# Designing an antibody Fv against a phosphopantetheine-binding protein

The target is a phosphopantetheine-binding protein from Halobacteria: MAESVSDTIQNIIATVTRVDTDEFDGDTHFQDDLDVASLQIVEIAELTIQEVDGVVEIPDDDLVELETVADFTAYVEERAEPKAAN

The starting Fv, numbered sequentially along each of its VH and VL chains: VH: QVQLLESGGKLVKPGGSLRLSCAASGFEFDEYPMIWIRQAPGKGLEWISYISGKGDRTIYADSLMGRFTISRDNAKNSLYLQMNSLRTEDTAVYYCARDLGPRGLLRGDDNDFSHWGQGTLVTVSS VL: DIVMTQSPLSLPVTPGEPASISCRSSQSLERFFGLNLLEWYLQKPGQSPQLLIYLAEYRQSGVPDRFSGSGSGTDFTLKISRVEAEDAGVYYCMQNVRPPFTFGGGTKVEIK

Folding the sequences together gives this model.
């Protein structure tokens, strides 16, 4: 089953935060809207590194700047690759 | 060390109310969502409620029929379960636990932390 | 709700022998590509449950390597390669996909 990077991220967020994917969108804030604790955002980041090709790390300095689902998704999409035709 | 200690379980008549407490220590309490799980005598485990770190979000098992309320006081490192309209079917040991997510939170000594408390017995009987 | 079904309900085992416990779910527990959100717990007599296995196959810190988890989708297995007296208790599987988080009915392992 092929999933987009955005679909994978939505599933990871939903699983960690215990919120259905239809109850948040890109404008949703991790802390203010989902009450995501610091350790939960780290878990989201770690699962993303594991599941999304091309994302080898998300440094804490970057992670603290990612306030919304859209911010996080854009960060990951910029670094994710299907390894182009190598 | 991480510790969770439930209290408040006692014998209550059907229709009564009871508030359970869970005292937390040894970790940053407000960094963790919390859950309540129960086990009727001689029976299996049933997840019943969840609360987010700041307490802004809560989830309940449908089987509770709106009779229970989870809450937390982060200044006191305490988790609560308010139980109303108690029924004989609510007789159980009640455990509190941290919700560590699918991988368990991966910081520091967190790998030691799939701790449930020791439980507190609620008996609902005439 | 995702229904979790365990078998057997009771499993008497001679010390030193292997044991195998099955858990089936009514829906796939695969949430992330290749990862199954299935946990195994042991409740020893008189104790609260303790986590043994997460993500179907990874041992929690401090759990002996004689415990192993396997399976995917809807079918999962916990194996104990050589059962010891301290392994007695009730084993539960649990799905960690979405609320309500549901447990299997338990498998009581007894040492003969």
């Amino acid at each position: 089953m092929a999933e987009s990077v955005s679909d994978t991220i939505q599933n990871i967020i939903a699983t960690v935060t215990r919120v259905d994917t239809d109850e948040f969108d890109g404008d949703t804030h991790f802390q203010d809207d989902l009450d995501v604790a610091s350790l939960q955002i780290v878990e989201i980041a770690e699962l993303t590194i594991q599941e999304v090709d091309g994302v080898v790390e998300i440094p804490d300095d970057d992670l603290v700047e990612l306030e919304t689902v859209a911010d996080f998704t854009a960060y990951v999409e910029e670094r994710a690759e299907p390894k182009a035709a190598n | 060390q991480v510790q969770l200690l439930e209290s408040g379980g006692k014998l209550v008549k059907p229709g009564g109310s009871l508030r359970l407490s869970c005292a937390a220590s040894g970790f940053e309490f407000d960094e963790y969502p919390m859950i309540w799980i129960r086990q009727a005598p001689g029976k299996g485990l049933e997840w019943i409620s969840y609360i987010s770190g700041k307490g802004d979000r809560t989830i309940y098992a449908d089987s509770l029929m709106g009779r229970f309320t989870i809450s937390r006081d982060n200044a006191k490192n305490s988790l609560y379960l308010q139980m109303n309209s108690l029924r004989t079917e609510d007789t159980a040991v009640y455990y509190c636990a941290r919700d560590l997510g699918p991988r368990g939170l991966l910081r520091g000594d967190d790998n030691d932390f799939s701790h449930w408390g020791q439980g507190t017995l609620v008996t609902v009987s005439s | 709700d995702i229904v979790m079904t365990q078998s057997p309900l009771s499993l008497p085992v001679t010390p030193g022998e292997p044991a195998s416990i099955s858990c089936r779910s009514s829906q796939s527990l695969e949430r992330f590509f290749g990862l199954n959100l299935l946990e195994w717990y042991l409740q020893k007599p008189g104790q609260s449950p303790q986590l043994l296995i997460y993500l179907a196959e990874y041992r929690q810190s401090g759990v002996p390597d004689r415990f192993s988890g396997s399976g995917s989708g809807t079918d999962f297995t916990l194996k104990i390669s050589r059962v010891e007296a301290e392994d007695a208790g009730v084993y539960y599987c649990m799905q960690n996909v979405r609320p309500p988080f549901t447990f299997g009915g338990g498998t009581k392992v007894e040492i003969k």

All structures and changes in binding described here are computed predictions, not measurements.

## The VH loops and the target's Asp35, Arg18 and Glu43

Q: What does VH S52R + L100Q + G101F do to the starting design?

A: The predicted effect is strongly negative, so the start remains the baseline, the best design so far. In CDR-H2, VH Ser52 hydrogen-bonds to target Asp35, while VH Leu100 and Gly101 in CDR-H3 only graze the target. The new design has no reliable pose. Added bulk may be responsible, but the substitutions cannot be judged separately here.

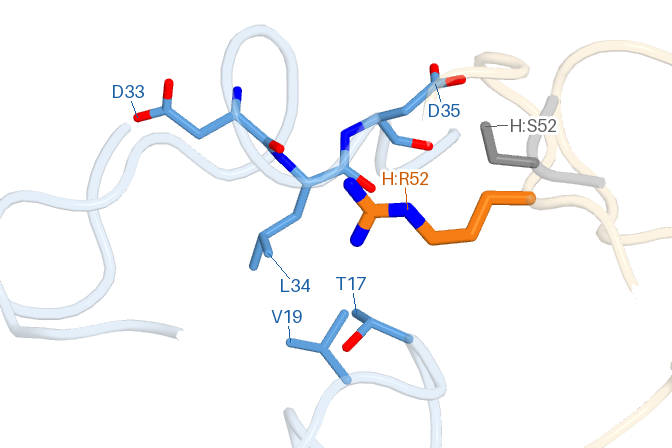
VH S52R overlaid on the baseline pose near target Leu34 and Asp35, with the old side chain gray, the new one orange and target residues blue. These views use one predicted model apiece and draw its polar contacts as dashes; the description keeps to bonds found in a majority of the models.

Q: How does VH P102L fare in CDR-H3?

A: It ranks far lower. VH Pro102 nestles against target Thr15, Val16 and Glu43, and with leucine the Fv cannot be placed with confidence. Leucine is also nonpolar, but lacks the compact ring that restrains the backbone.

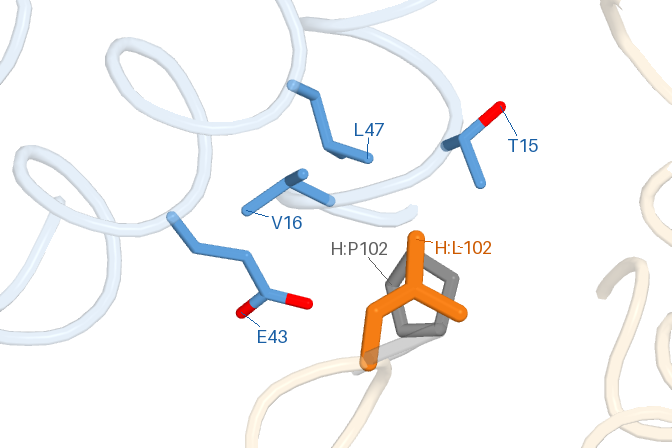
VH P102L beside target Thr15, Val16, Glu43 and Leu47.

Q: What about VH K54N in CDR-H2?

A: It is predicted to be severely damaging. VH Lys54 rests against target Asp35 and hydrogen-bonds to it through the backbone. Asparagine yields no dependable pose, perhaps because it removes a long, positive side chain from an acidic neighbourhood.

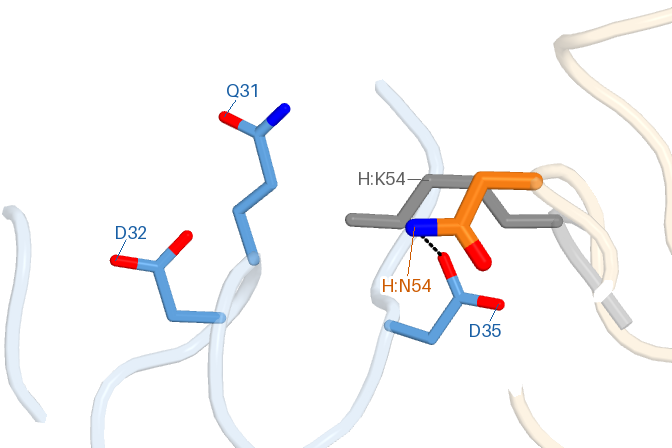
VH K54N with target Gln31, Asp32 and Asp35.

Q: What comes of VH D56E + VH D99E + VL L37I?

A: The design ranks lower. VH Glu56 keeps the old contacts with target Asp35, including the closeness of like charges, and VH Glu99 keeps the salt bridge to target Arg18. However, VL Ile37 loses leucine's contact with target Thr15. VH Arg57 also lets go of the target's Thr17 backbone, and VH Ile59 of target Arg18. Shape seems to matter even when charge is conserved, though no single substitution can be blamed.

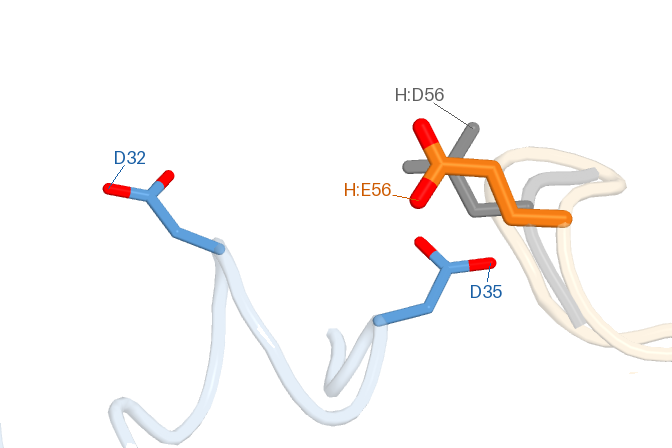
VH D56E near target Asp32 and Asp35.

Q: How does VH G101L compare with the baseline?

A: Its predicted effect is negative. Glycine only brushes target Arg18 and Glu43, whereas leucine reaches target Val16. VH Leu106 gains contact with target Leu47 and VH Arg107 forms a salt bridge to target Glu46, while VH Ile59 leaves target Arg18. These mostly added contacts do not explain the result; the loop may need glycine's backbone freedom.

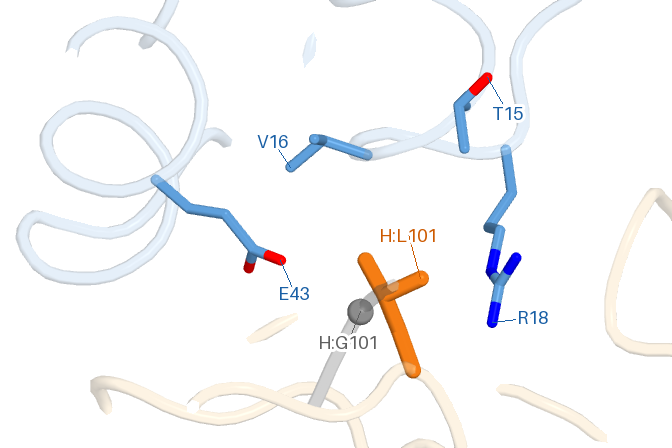
VH G101L among target Thr15, Val16, Arg18 and Glu43.

Q: What happens with VH P102G?

A: It is predicted to be highly damaging. Glycine removes the ring that sits against target Thr15, Val16 and Glu43, and no trustworthy pose emerges. With both a larger and a smaller residue ranking lower, proline's shape and stiffness probably matter.

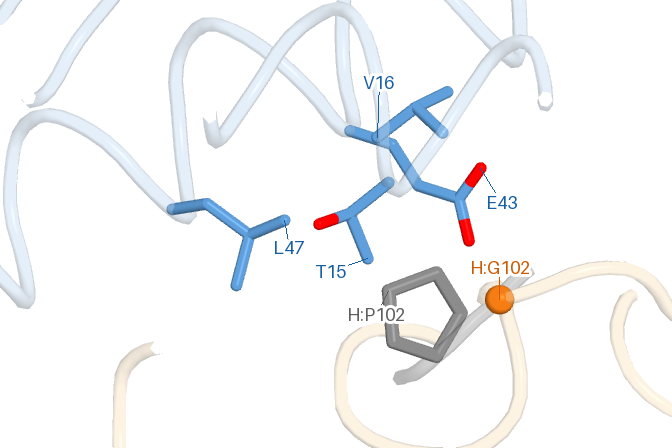
VH P102G beside target Thr15, Val16, Glu43 and Leu47.

## CDR-H2 and CDR-L1

Q: Where does VH D56K + VL F32M + VL F33Y rank?

A: It ranks higher and becomes the baseline. VH Asp56 holds a negative charge close to target Asp35. Lysine removes that likely repulsion, keeps the contacts there and adds a hydrogen bond to the backbone of target Gln31.

In CDR-L1, VL Met32 still touches target Ile12, Thr15, Leu47 and Glu51, but no longer Asn11, and VL Tyr33 retains the backbone hydrogen bond to target Glu51. VH Ile59 loses contact with target Arg18. The charge reversal is a plausible contributor, but this design does not isolate it.

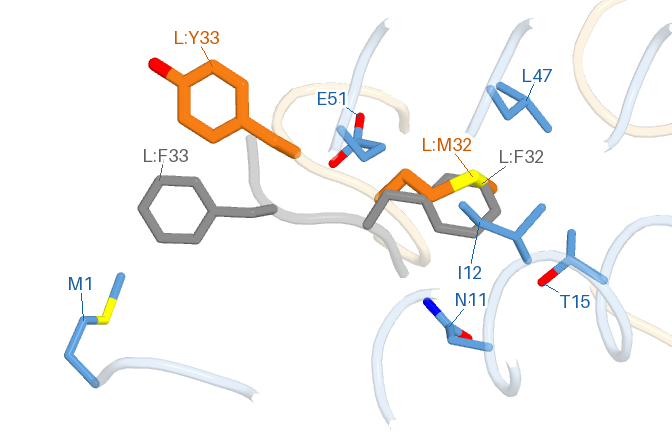
VL F32M + F33Y with target Asn11, Ile12, Thr15, Leu47 and Glu51.

Q: What does VH S52R do on its own?

A: The predicted effect is strongly negative, and the pose becomes uncertain. Serine's small hydroxyl group hydrogen-bonds to target Asp35 at close range. Arginine offers a complementary charge, but is probably too large for that space.

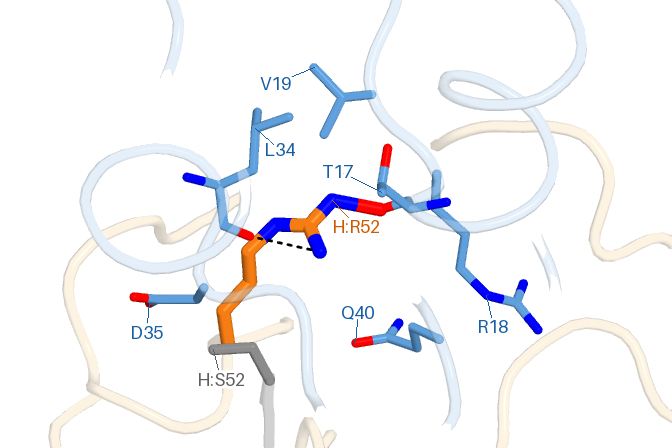
VH S52R near target Arg18, Val19, Leu34 and Asp35.

Q: And VL L37F, in CDR-L1?

A: It ranks far lower. VL Leu37 lies against target Thr15, while phenylalanine leaves the complex without a convincing arrangement. Since isoleucine loses this contact, the site may suit leucine's particular shape.

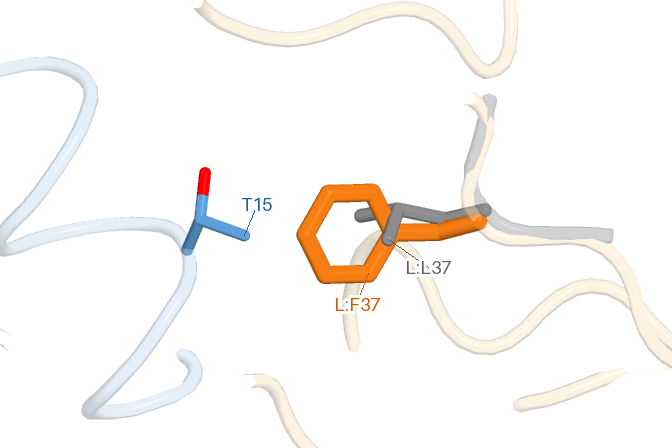
VL L37F overlaid on the baseline pose beside target Thr15.

Q: What is the effect of VH Y50P, at the start of CDR-H2?

A: It is predicted to be severely damaging. VH Tyr50 leans on target Arg18, and the proline design has no reliable pose. Proline removes the aromatic surface and may also distort the strand supporting the loop.

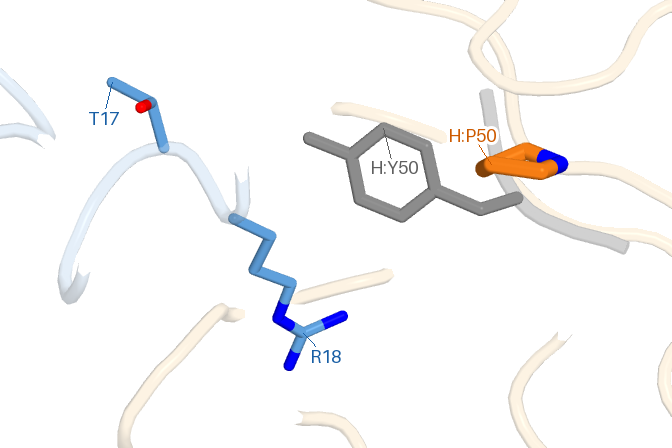
VH Y50P with target Thr17 and Arg18.

Q: How does VL M32F, a return to the starting residue, fare?

A: It is predicted to be advantageous and is carried forward. Phenylalanine touches the same target residues as methionine, Ile12, Thr15, Leu47 and Glu51, and VH Ile59 regains target Arg18. A rigid ring may fill this largely nonpolar patch between helices better than a flexible chain. The earlier gain therefore probably comes from VH D56K, VL F33Y or both.

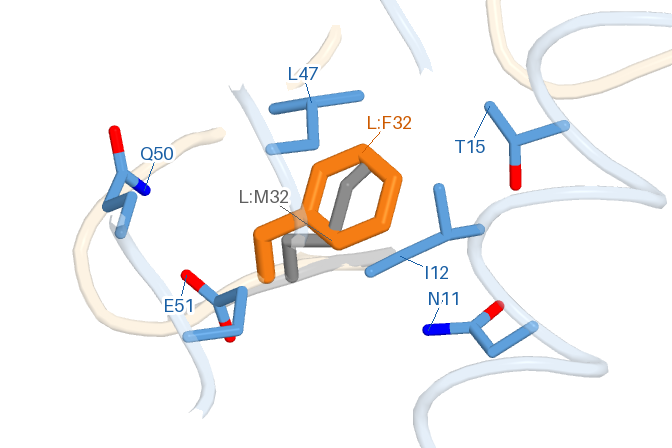
VL M32F among target Ile12, Thr15, Leu47 and Glu51.

## The target's helical face

Q: What does VH P102L do on this baseline?

A: It again ranks far lower, this time with a pose to inspect. Leucine touches target Thr15 and makes a backbone hydrogen bond to target Glu43, but lacks proline's packing against target Val16 and Glu43. VH Arg103 trades packing against target Glu43 for a hydrogen bond to target Gln50. VL Arg31 loses a hydrogen bond to target Asn11, and VL Phe32 leaves target Leu47, suggesting that the disturbance spreads across chains.

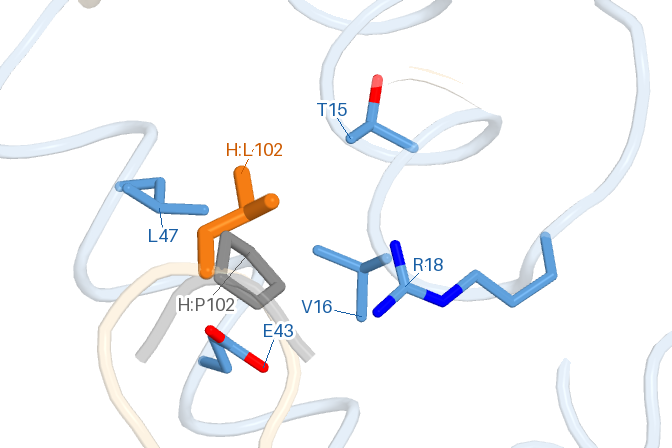
VH P102L with target Thr15, Val16, Arg18, Glu43 and Leu47.

Q: What follows from VL Y33I?

A: The predicted effect is positive, and this design becomes the baseline. The backbone of VL Tyr33 hydrogen-bonds to target Glu51, and with isoleucine the bonding extends to target Gln50, although VH Arg103 loses its packing against target Glu43. The smaller, branched side chain may help indirectly, by letting the loop settle against the helix.

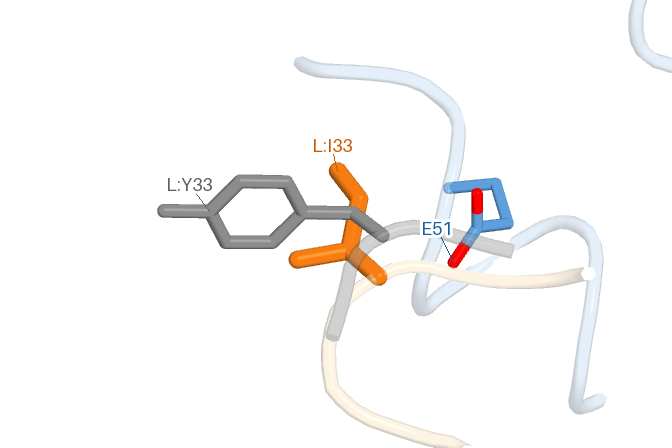
VL Y33I next to target Glu51.

Q: How does VH G101L fare in this setting?

A: It is predicted to be highly damaging. Leucine now presses against target Arg18, which glycine only skims. VH Pro102 loses target Glu43, and VH Arg103 loses both its backbone hydrogen bond to that residue and its contact with target Leu47. Leucine's contacts differ between baselines, but both results fit a loop that needs glycine to hold its shape.

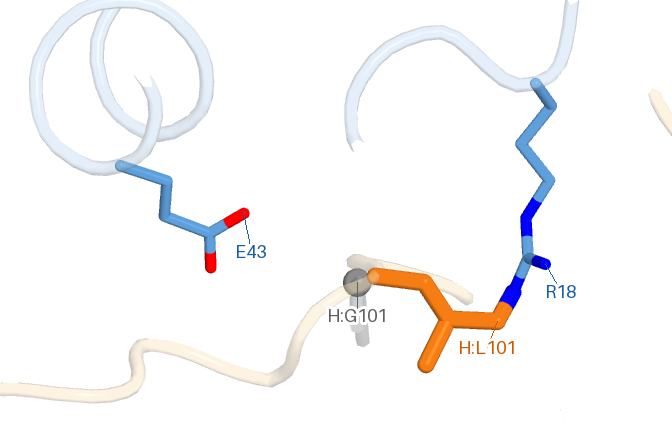
VH G101L near target Arg18 and Glu43.

Q: What about VL R31D in CDR-L1?

A: The design ranks far lower. VL Arg31 hydrogen-bonds to target Asn11 and Thr15, whereas aspartate hardly reaches the latter. VH Pro102 also loses its contacts, though VL Ile33 gains packing against target Glu51. Aspartate is probably too short, and its charge is a poor match for this acidic target.

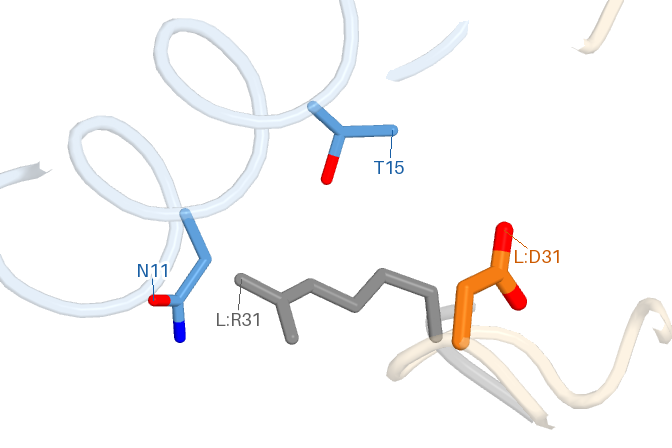
VL R31D beside target Asn11 and Thr15.

## Around the target's Arg18 and Asp35

Q: What does VH Y50E do?

A: The predicted effect is strongly negative. Glutamate keeps tyrosine's contact with target Arg18 and adds a salt bridge, while VH Asp112 picks up target Leu39. But VL Asn96 loses its backbone hydrogen bond to target Arg18, VH Pro102 leaves target Glu43, and VH Arg103 leaves target Leu47. With VH Asp99 already paired to that arginine, another acid may unsettle the site.

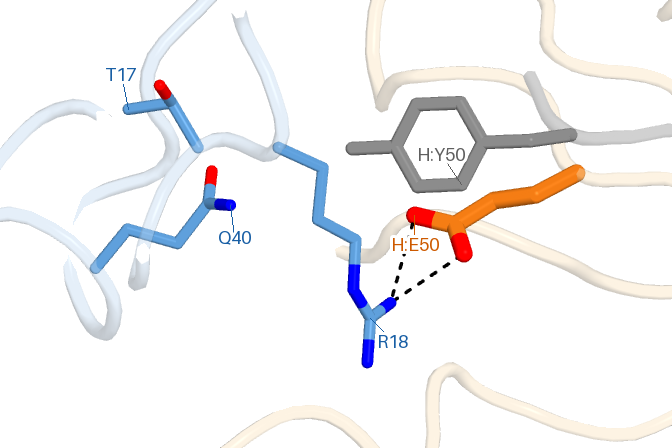
VH Y50E with target Thr17, Arg18 and Gln40.

Q: Where does VH S52G + VH K54N + VL R31D rank?

A: It ranks far lower. VH Gly52 and Asn54 make backbone hydrogen bonds to target Asp35 but no longer pack against it, and VL Asp31 has no stable target contact. VH Gly53 and Arg57 gain hydrogen bonds, while those from VH Glu31 to target Ser38 and from VH Lys56 to target Gln31 disappear. VH Tyr50 also leaves target Arg18. Because VH K54N and VL R31D each rank far lower alone, the role of VH S52G remains unclear.

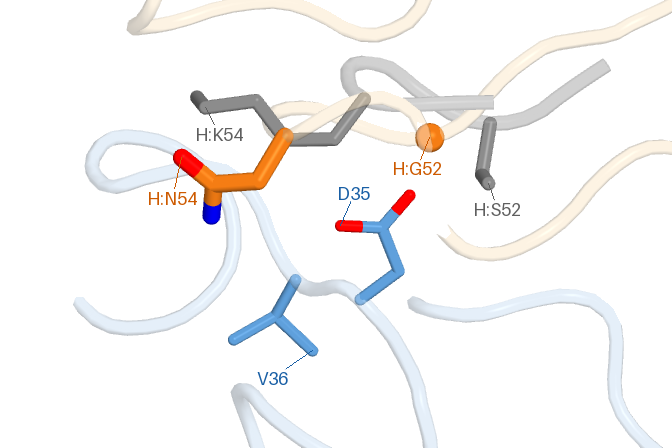
VH S52G + K54N near target Asp35 and Val36.

## What the target wants from a binder

The best design overall carries VH D56K + VL Y33I and ranks far higher than the start, with a confidently predicted interface.

Its sequence: VH: QVQLLESGGKLVKPGGSLRLSCAASGFEFDEYPMIWIRQAPGKGLEWISYISGKGKRTIYADSLMGRFTISRDNAKNSLYLQMNSLRTEDTAVYYCARDLGPRGLLRGDDNDFSHWGQGTLVTVSS VL: DIVMTQSPLSLPVTPGEPASISCRSSQSLERFIGLNLLEWYLQKPGQSPQLLIYLAEYRQSGVPDRFSGSGSGTDFTLKISRVEAEDAGVYYCMQNVRPPFTFGGGTKVEIK

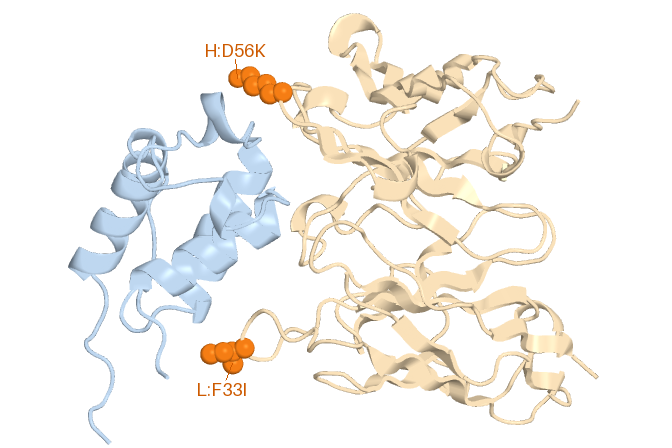
The final complex, with the target pale blue, the binder pale orange and side chains that differ from the start as orange spheres.

Around target Asp35, the predictions favor a small hydroxyl side chain at VH 52 and backbone hydrogen bonds from VH 54 to 56. Lysine suits VH 54 and probably VH 56, though the latter is never changed alone. Target Arg18 is best served by aromatic VH Tyr50 and acidic VH Asp99, with further contacts from VL Asn96 and Phe101, which go untested.

On the helical face, the predictions favor flexible VH Gly101 next to rigid VH Pro102. They also favor a long, positive hydrogen-bond donor at VL 31, phenylalanine at VL 32, isoleucine at VL 33 and leucine at VL 37.

They argue against extra bulk at VH 52, VH 101 or VL 37, acids at VH 50 or VL 31, proline at VH 50, and replacing VH Pro102. A new contact, even a salt bridge, can come with weaker predicted binding when existing contacts are lost around it.